An aspartate on a β-strand of this bacterial glyoxalase, with tyrosines and a tryptophan close by in sequence, offers a binder a charged hydrogen-bond acceptor in largely aromatic company. The binder examined here is a 125-residue nanobody, numbered sequentially along its chain. All structures and outcomes reflect how a predictive model sees the interface, and none comes from the bench.

Target sequence: MRIGFVRVFVSDFKKSIEFYTRTLGMELDYTDGCYWAQFKSGDDVSLAIESCEPARMEEGSKLVGRFVGVTLLVEDISKTYTQLCDKQVEFTGPPEKQSWGGTLAHFKDPSGNVLTIMESKS

Starting nanobody: EVQLVESGGGLVEAGGSLRLSCVASGLDLSNYGLAWFRQVPGQEREFVSHIGSKIGMTYYADSVKGRFTISRDNAKNAMYLQMNELKPDDTAVYYCAAWDITKAKTGSYEDYDFWGQGTQVTVSS

Computed backbone of the complex, before any changes:
């Protein structure tokens, strides 16, 4: 048993592809219709976005706009935060150091899903 | 030459069933997402259903959910649409379409690479 990919549900597929690629800088692996896009992560777990439009599932629509528990590691969180703010990305607050030592910030994708960046210096 | 050929359309009474088939020649469907669209004269094409290539997730328009089932058989290079509980509103020309997952795309209905010529479905009351 292994983790294959994580699904993030979106309401505007085309706008979401542009966000995850052009705004966040993720590399697209493939798309499948207007419903599935998968991003490259080397040998790691892949992130995928899945659209509920126009084939909206009743349960799928309730999964959009949640805190999705996806954390993206970045080398310089202050620089990344500033760059994403310049691109009009909505953060719920600036980078903040946590009691356990990590530095985090949370942001929204175009569908209101909440993702996290965390500083991880190599 | 790439061709998608639909079959299985026809005239059926309301509440009845039909099974549409789409068979490909000149390409291997295993690298393609597959979809059904339908069109009533004077209206834009309407999405009906999509079945993914690698993951095989299925997607349905709200108007057909629970009544229609999309499937594929890569060994036969074919896709199917089982249509149950048909309504007069389901009357349309049905098209199959194929989405090449190996090409970079932005996710628009216009980005389907190949389309069939269509098969007529007519549901009488």
């Amino acid at each position: 048993m292994r983790i294959g990919f994580v699904r993030v549900f979106v309401s505007d597929f085309k706008k979401s592809i542009e966000f995850y690629t052009r705004t966040l800088g993720m590399e697209l692996d493939y798309t499948d219709g207007c419903y599935w896009a998968q991003f490259k992560s080397g040998d790691d777990v892949s992130l995928a976005i899945e659209s509920c439009e126009p084939a909206r599932m009743e349960e799928g629509s309730k999964l959009v706009g949640r805190f999705v528990g996806v954390t993206l590691l970045v080398e310089d969180i202050s620089k990344t935060y500033t760059q994403l703010c310049d691109k009009q990305v909505e953060f719920t607050g600036p980078p903040e150091k946590q009691s356990w030592g990590g530095t985090l910030a949370h942001f929204k994708d175009p569908s209101g899903n909440v993702l996290t960046i965390m500083e991880s210096k190599s | 030459e790439v061709q998608l050929v639909e079959s299985g359309g026809g005239l059926v009474e309301a509440g009845g069933s039909l099974r549409l088939s789409c068979v490909a020649s000149g390409l291997d469907l295993s690298n393609y997402g597959l979809a059904w669209f339908r069109q009533v004269p004077g209206q834009e094409r309407e999405f009906v259903s999509h079945i993914g290539s690698k993951i095989g997730m299925t997607y349905y328009a709200d108007s057909v959910k629970g009544r229609f089932t999309i499937s594929r058989d890569n060994a036969k290079n074919a896709m199917y649409l089982q249509m149950n509980e048909l309504k007069p509103d389901d009357t349309a020309v049905y098209y199959c379409a194929a989405w090449d997952i190996t090409k970079a795309k932005t996710g628009s209905y216009e980005d389907y690479d190949f389309w069939g010529q269509g098969t007529q479905v007519t549901v009488s009351s």

At the outset, the nanobody's CDR2 hydrogen bonds to that aspartate, Asp32, through His50 and the backbone of Ser53, while its Tyr59 meets target Tyr35 and Glu50. From CDR3, Trp99 and Ile101 cover the target's Tyr30 to Gly33 stretch. Each round makes substitutions in the nanobody and is judged against the template, the best design so far.

Round 1, p.Gly33Leu/p.Gly52Phe, gives a large predicted loss. Both glycines, in CDR1 and CDR2 respectively, only graze target Asp32, and the variant has no reliable pose. Bulky hydrophobic groups may crowd the carboxylate while offering it no polar partner.

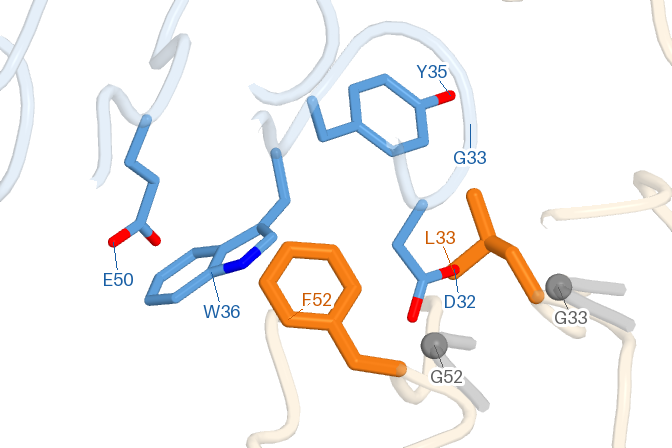
p.Gly52Phe and p.Gly33Leu near target Asp32, Tyr35 and Trp36, with old side chains in gray, new ones in orange and target residues in blue. Throughout, dashed lines are the polar contacts of just the one model drawn; a bond that most other predictions lack is treated as absent in the text.

In round 2, p.Tyr59Asn/p.Gly107Lys brings a steep predicted loss. The nanobody's Tyr59 rests against target Tyr35 and Glu50 and hydrogen bonds to the latter, while CDR3 Gly107 skims target Phe13 and Ile17. No convincing complex emerges. Asparagine gives up the ring's reach and surface, and lysine may suit the hydrophobic helix face poorly.

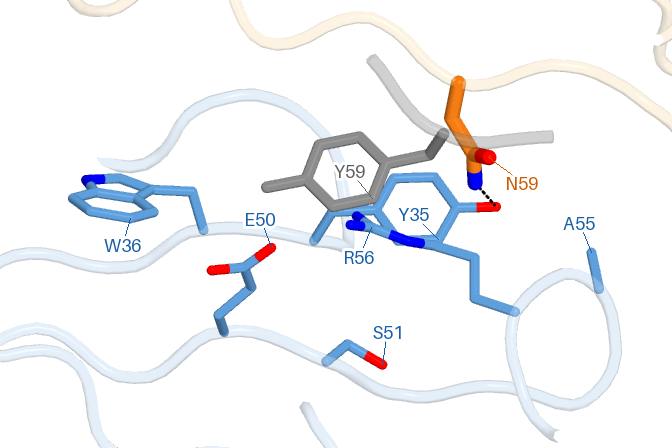
p.Tyr59Asn beside target Tyr35, Glu50 and Ser51.

Round 3 makes p.Ile101Val/p.Lys105Ala in CDR3, and the predicted loss is large. Ile101 lies against target Tyr30 and Asp32, whereas Lys105 only brushes target Ile17, Leu28 and Thr31. Trimming both could loosen the loop's fit, but these contacts hardly explain why the model can no longer place the nanobody with confidence.

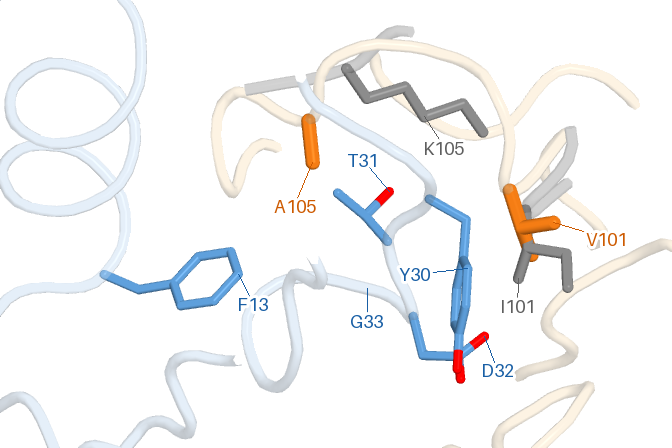
p.Ile101Val and p.Lys105Ala with target Tyr30, Thr31 and Asp32.

A heavy predicted loss follows p.His50Lys/p.Met57Glu/p.Tyr109Ile in round 4. The substitutions remove a histidine that bonds to target Asp32 and leans on Tyr35, a methionine lightly touching target Arg7, Trp36 and Glu50, and a tyrosine lying on target Cys34. The new pose is uncertain. Lysine may not reproduce the imidazole's geometry, and glutamate could be repelled by target Glu50.

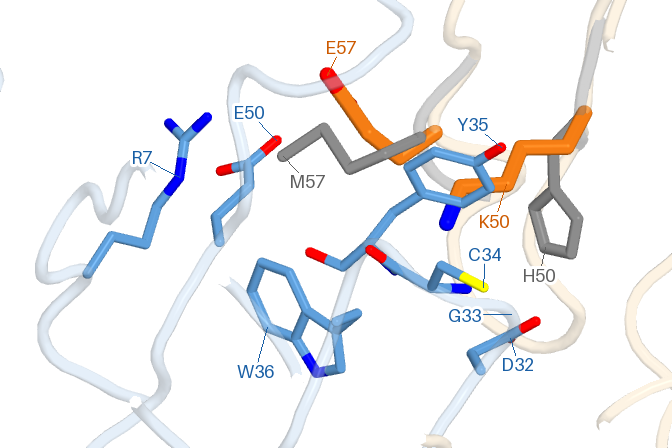
p.His50Lys and p.Met57Glu, laid onto the template's pose, near target Arg7, Asp32, Tyr35 and Glu50.

Round 5 pairs p.Gly52Asp/p.Tyr112Phe, for a large predicted loss. Both original residues make only glancing contact, Gly52 with target Asp32 and CDR3 Tyr112 with target Gly33 and Tyr35. The variant finds no dependable placement. Repulsion between neighbouring aspartates is plausible, although the missing tyrosine hydroxyl may also matter.

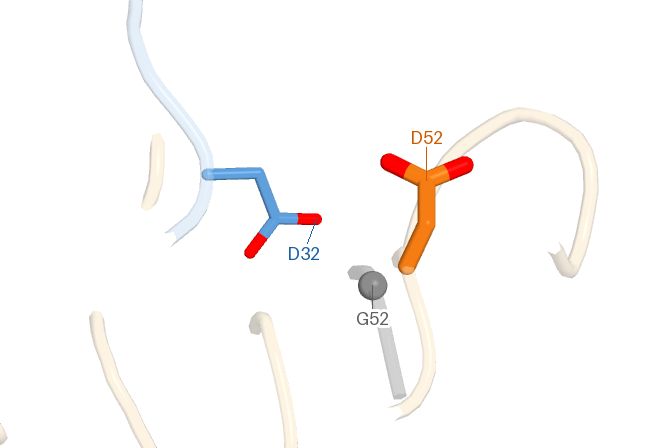
p.Gly52Asp next to target Asp32.

With p.Gly52Arg/p.Ser108Val, round 6 ends in a marked predicted loss. Arginine could in principle pair with target Asp32, yet no trustworthy pose results. Since CDR3 Ser108 scarcely reaches target Cys34, little direct contact is at stake, and the difficulty may lie in fitting a long side chain where glycine stood.

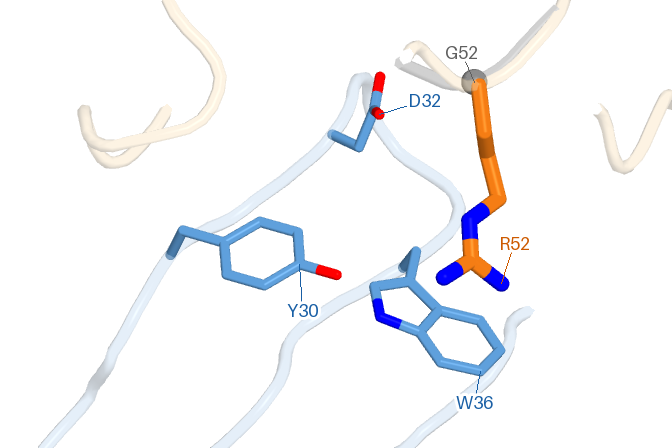
p.Gly52Arg, laid onto the template's pose, among target Tyr30, Asp32 and Trp36.

Round 7, p.Met57Glu/p.Ile101Met/p.Ser108Met, registers a large predicted loss. An acid is again introduced near target Glu50, flexible methionine replaces the branched isoleucine on target Tyr30 and Asp32, and a longer residue arrives near target Cys34. Without a credible pose, their effects cannot be separated.

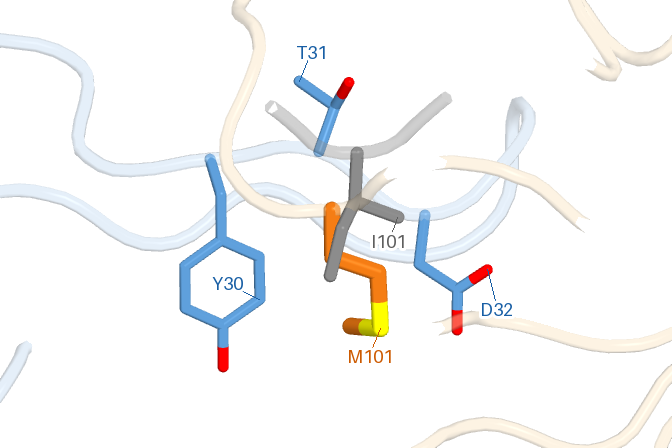
p.Ile101Met against target Tyr30, Thr31 and Asp32.

For p.Trp99Ser/p.Lys105Arg/p.Tyr109Phe, round 8 returns a severe predicted loss. The nanobody's Trp99 covers target Thr31, Asp32 and Gly33 and hydrogen bonds to both the backbone and side chain of Thr31. Serine cannot span that surface, which probably matters more to the unresolved pose than the conservative changes near target Leu28 and Cys34.

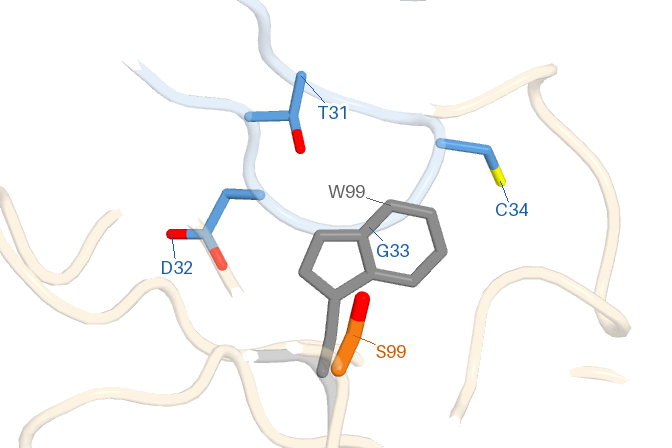
p.Trp99Ser over target Thr31, Asp32, Gly33 and Cys34.

Round 9 introduces p.Met57Lys/p.Gly107Tyr and yields a predicted gain. Where methionine made only light contact, Lys57 forms a salt bridge with target Glu50, though it also approaches the like charge of target Arg7. Tyr107 lies on target Phe13, Lys14, Ile17 and Thr31, surface that glycine left largely uncovered. The nanobody's Ile101 also gains packing and a backbone-to-backbone hydrogen bond with target Thr31. Either substitution could account for the gain, and both pass into the new template.

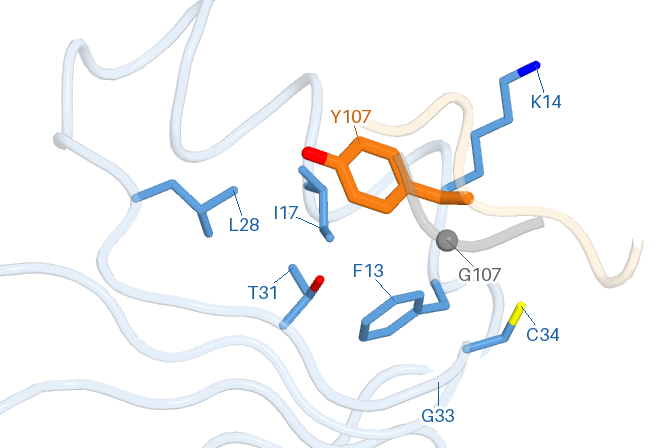
p.Gly107Tyr beside target Phe13, Lys14, Ile17 and Thr31.

In round 10, p.Lys57Leu/p.Trp99Phe/p.Tyr112Met produces a large predicted loss. Leucine cannot keep the salt bridge to target Glu50, and phenylalanine lacks the indole NH with which tryptophan can bond to target Thr31. Tyr112 had only a faint contact with target Gly33. The model settles on no firm pose, perhaps because those polar links are gone.

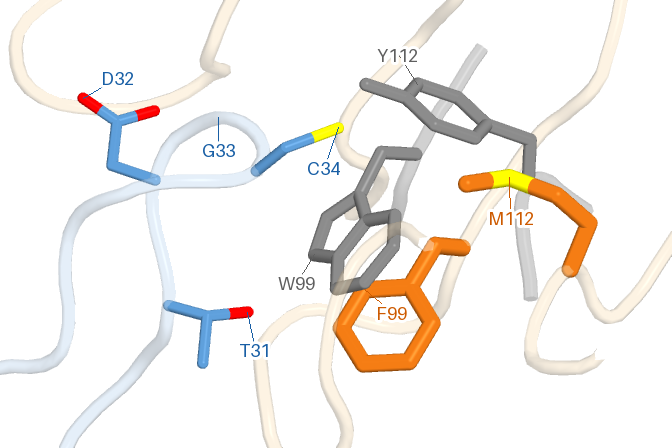
p.Trp99Phe and p.Tyr112Met near target Thr31, Asp32, Gly33 and Cys34.

Round 11 combines p.Lys57Ser/p.Tyr59Trp/p.Ser108Pro, and the result is a predicted gain. Ser57 trades the salt bridge for hydrogen bonds to both target Arg7 and Glu50; a hydroxyl can donate and accept, which may suit this mixed-charge pair. Trp59 retains the packing on target Tyr35 and Glu50, but bonds to the backbone of target Ser51 in place of Glu50. Pro108 makes no lasting contact, so any benefit is probably indirect.

The pose shifts, bringing the nanobody's His50, Lys54 and Ile55 against target Asp32, Trp36 and Arg7, respectively. Its Ser53 loses the bond to target Asp32, and its Trp99 gives up the bond to the Thr31 side chain and its contact with Cys34. All three substitutions join the template, with their individual contributions unknown.

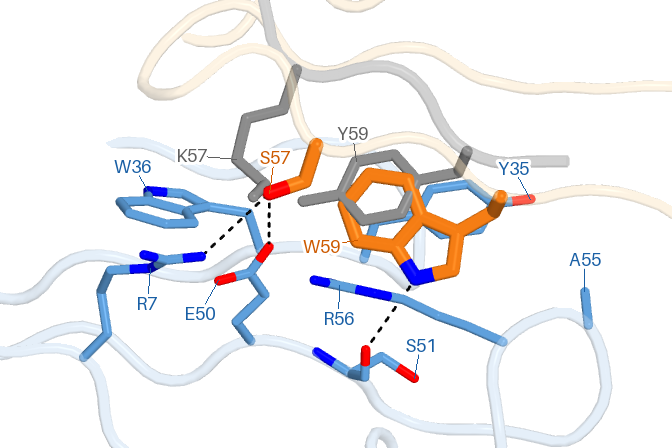
p.Tyr59Trp and p.Lys57Ser with target Arg7, Tyr35, Glu50 and Ser51.

A large predicted loss attends p.Gly52Arg/p.Ser57Arg in round 12. The serine that links target Arg7 and Glu50 is removed, bulk returns beside target Asp32, and no reliable pose is found. Lysine was accommodated at position 57, so positive charge alone is an unlikely explanation; crowding by the arginines may contribute.

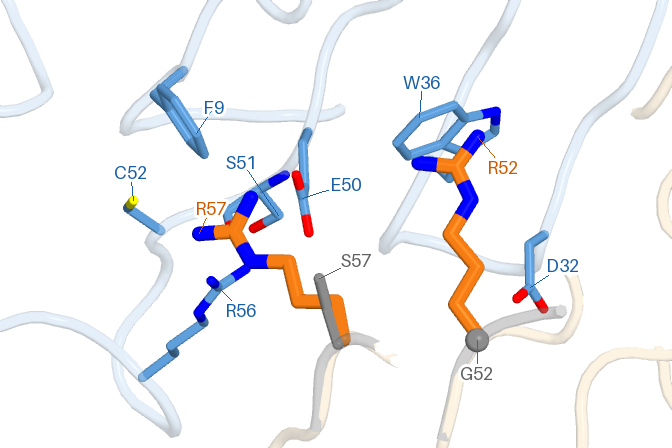
p.Ser57Arg and p.Gly52Arg, laid onto the template's pose, near target Asp32, Trp36, Glu50 and Arg56.

Round 13, p.Gly52Arg/p.Ile55Gly/p.Thr106Tyr, also incurs a large predicted loss. In a shifted pose, Arg52 bonds to target Tyr30 and lies against Asp32 and Trp36, while Tyr106 extends threonine's contact with target Ile17 to Leu28. The nanobody's Ser53 and Trp99 gain hydrogen bonds too. However, Gly55 abandons isoleucine's packing on target Phe5, Arg7 and Trp36, Lys54 leaves target Tyr30 and Trp36, and Ser57 releases target Arg7. The additions apparently cannot replace this CDR2 contact with the sheet.

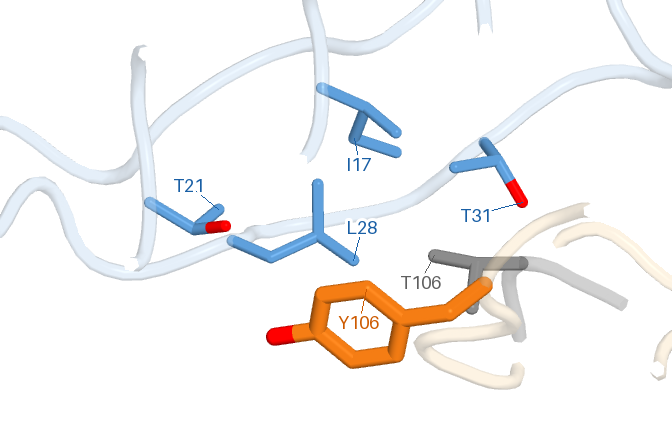
p.Thr106Tyr beside target Ile17, Thr21, Leu28 and Thr31.

Round 14 makes p.Gly33Phe/p.Ser53His, at the cost of a sharp predicted loss. Both small residues sit at the fringe of target Asp32, and with rings in their place the complex cannot be modelled confidently. Limited room around the aspartate is a reasonable inference.

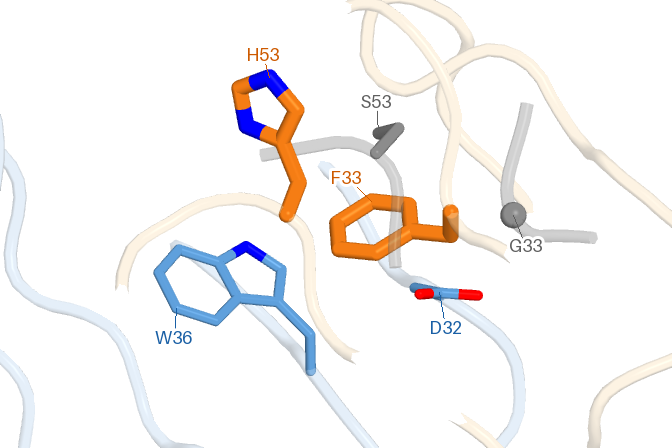
p.Gly33Phe and p.Ser53His near target Asp32 and Trp36.

The predicted loss from p.His50Leu/p.Gly52His in round 15 is large. The nanobody's His50 bonds to target Asp32 and packs against it and Tyr35, whereas leucine offers no side-chain hydrogen bond. A histidine at position 52, where glycine just reached Asp32, does not appear to compensate, and the pose is left undetermined.

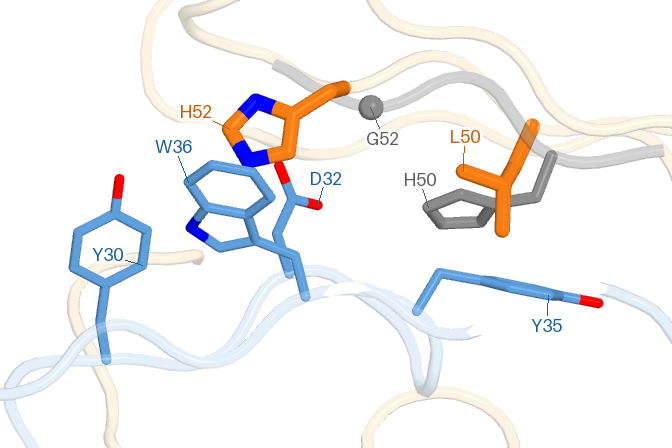
p.His50Leu and p.Gly52His around target Tyr30, Asp32, Tyr35 and Trp36.

In round 16, p.Ser57Gly/p.Thr58Ile/p.Lys105Tyr leads to a large predicted loss. Gly57 forfeits the bonds to target Arg7 and Glu50, and Ile58 holds no contact where threonine grazed target Arg56. Tyr105 lies on target Ile17, Leu28 and Thr31, in place of a lysine whose backbone bonded to Thr31. The nanobody's Ser53 and Trp99 regain hydrogen bonds, but its Lys54 leaves target Trp36, Ile55 leaves target Arg7, and Ile101 loses its backbone bond to target Thr31. New packing again seems insufficient to offset a loosened CDR2.

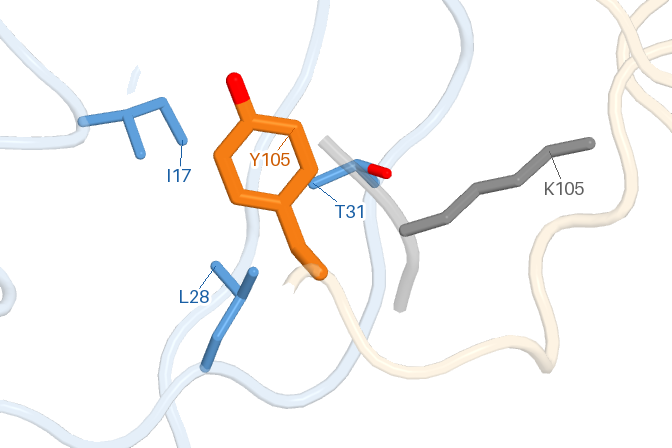
p.Lys105Tyr against target Ile17, Leu28 and Thr31.

Round 17, p.Gly33Asn/p.Thr102Ile/p.Lys105Asn, gives a large predicted loss. The nanobody's Asn33 hydrogen bonds to target Thr31 and Gly33 and packs on Asp32, which glycine only skimmed. Ile102, however, gives up threonine's contact with target Tyr30, and Asn105 loses the backbone bond to target Thr31. As the pose shifts, the nanobody's Ser53 and Ile55 bond to target Asp32, but His50 disengages from it and framework Phe47 leaves target Tyr35. The new bonds may therefore come at the expense of better-placed ones.

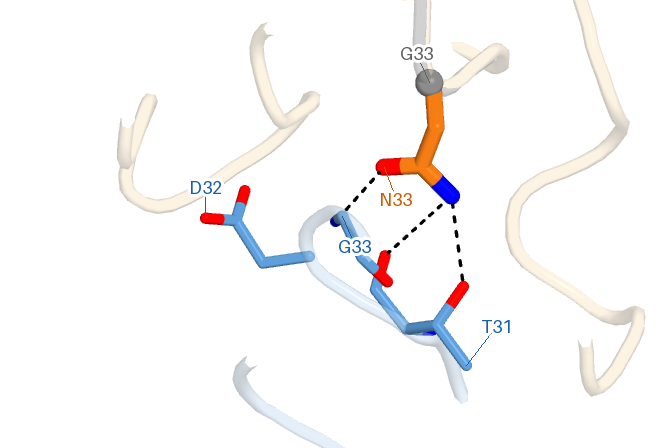
p.Gly33Asn, with the template laid onto the new pose, near target Thr31, Asp32 and Gly33.

The best design overall is that of round 11, carrying p.Met57Ser/p.Tyr59Trp/p.Gly107Tyr/p.Ser108Pro relative to the start. It represents a large predicted gain over the starting nanobody, with a confidently modelled interface.

Final nanobody: EVQLVESGGGLVEAGGSLRLSCVASGLDLSNYGLAWFRQVPGQEREFVSHIGSKIGSTWYADSVKGRFTISRDNAKNAMYLQMNELKPDDTAVYYCAAWDITKAKTYPYEDYDFWGQGTQVTVSS

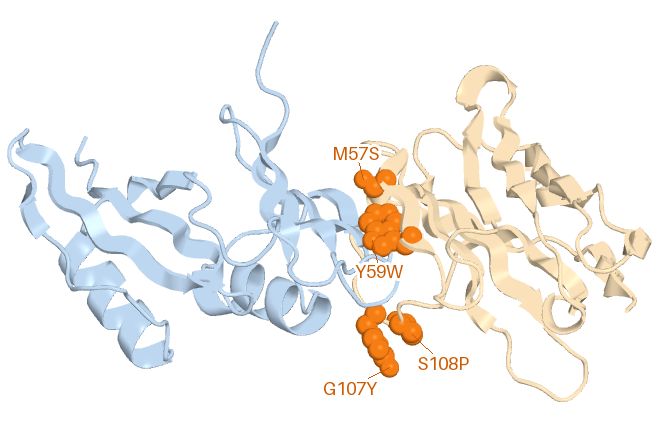
The whole final complex, with the target in pale blue, the nanobody in pale orange and side chains that differ from the start as orange spheres.

The predictions favor a binder organized around target Asp32 and the neighbouring backbone, although no substitution was tested alone. Histidine at nanobody position 50 supplies a hydrogen bond to the aspartate, while Trp99 and Ile101 cover this stretch and, with the backbone of Lys105, bond to target Thr31. Across the sheet, the favored arrangement has hydrophobic Ile55 on target Phe5 and Trp36, a small hydroxyl at position 57 between target Arg7 and Glu50, and a large aromatic at position 59 on target Tyr35.

The target's helix appears to welcome an aromatic from CDR3. Tyr107 fills that role when first introduced, but in the final model it is the nanobody's Tyr109 that lies on target Phe13 and Lys14, with Thr106 on Ile17.

The predictions disfavor designs that enlarge nanobody Gly33 or Gly52, place an acid near target Asp32 or Glu50, replace nanobody His50 or Trp99, or trade CDR2's hold on the sheet for extra packing elsewhere.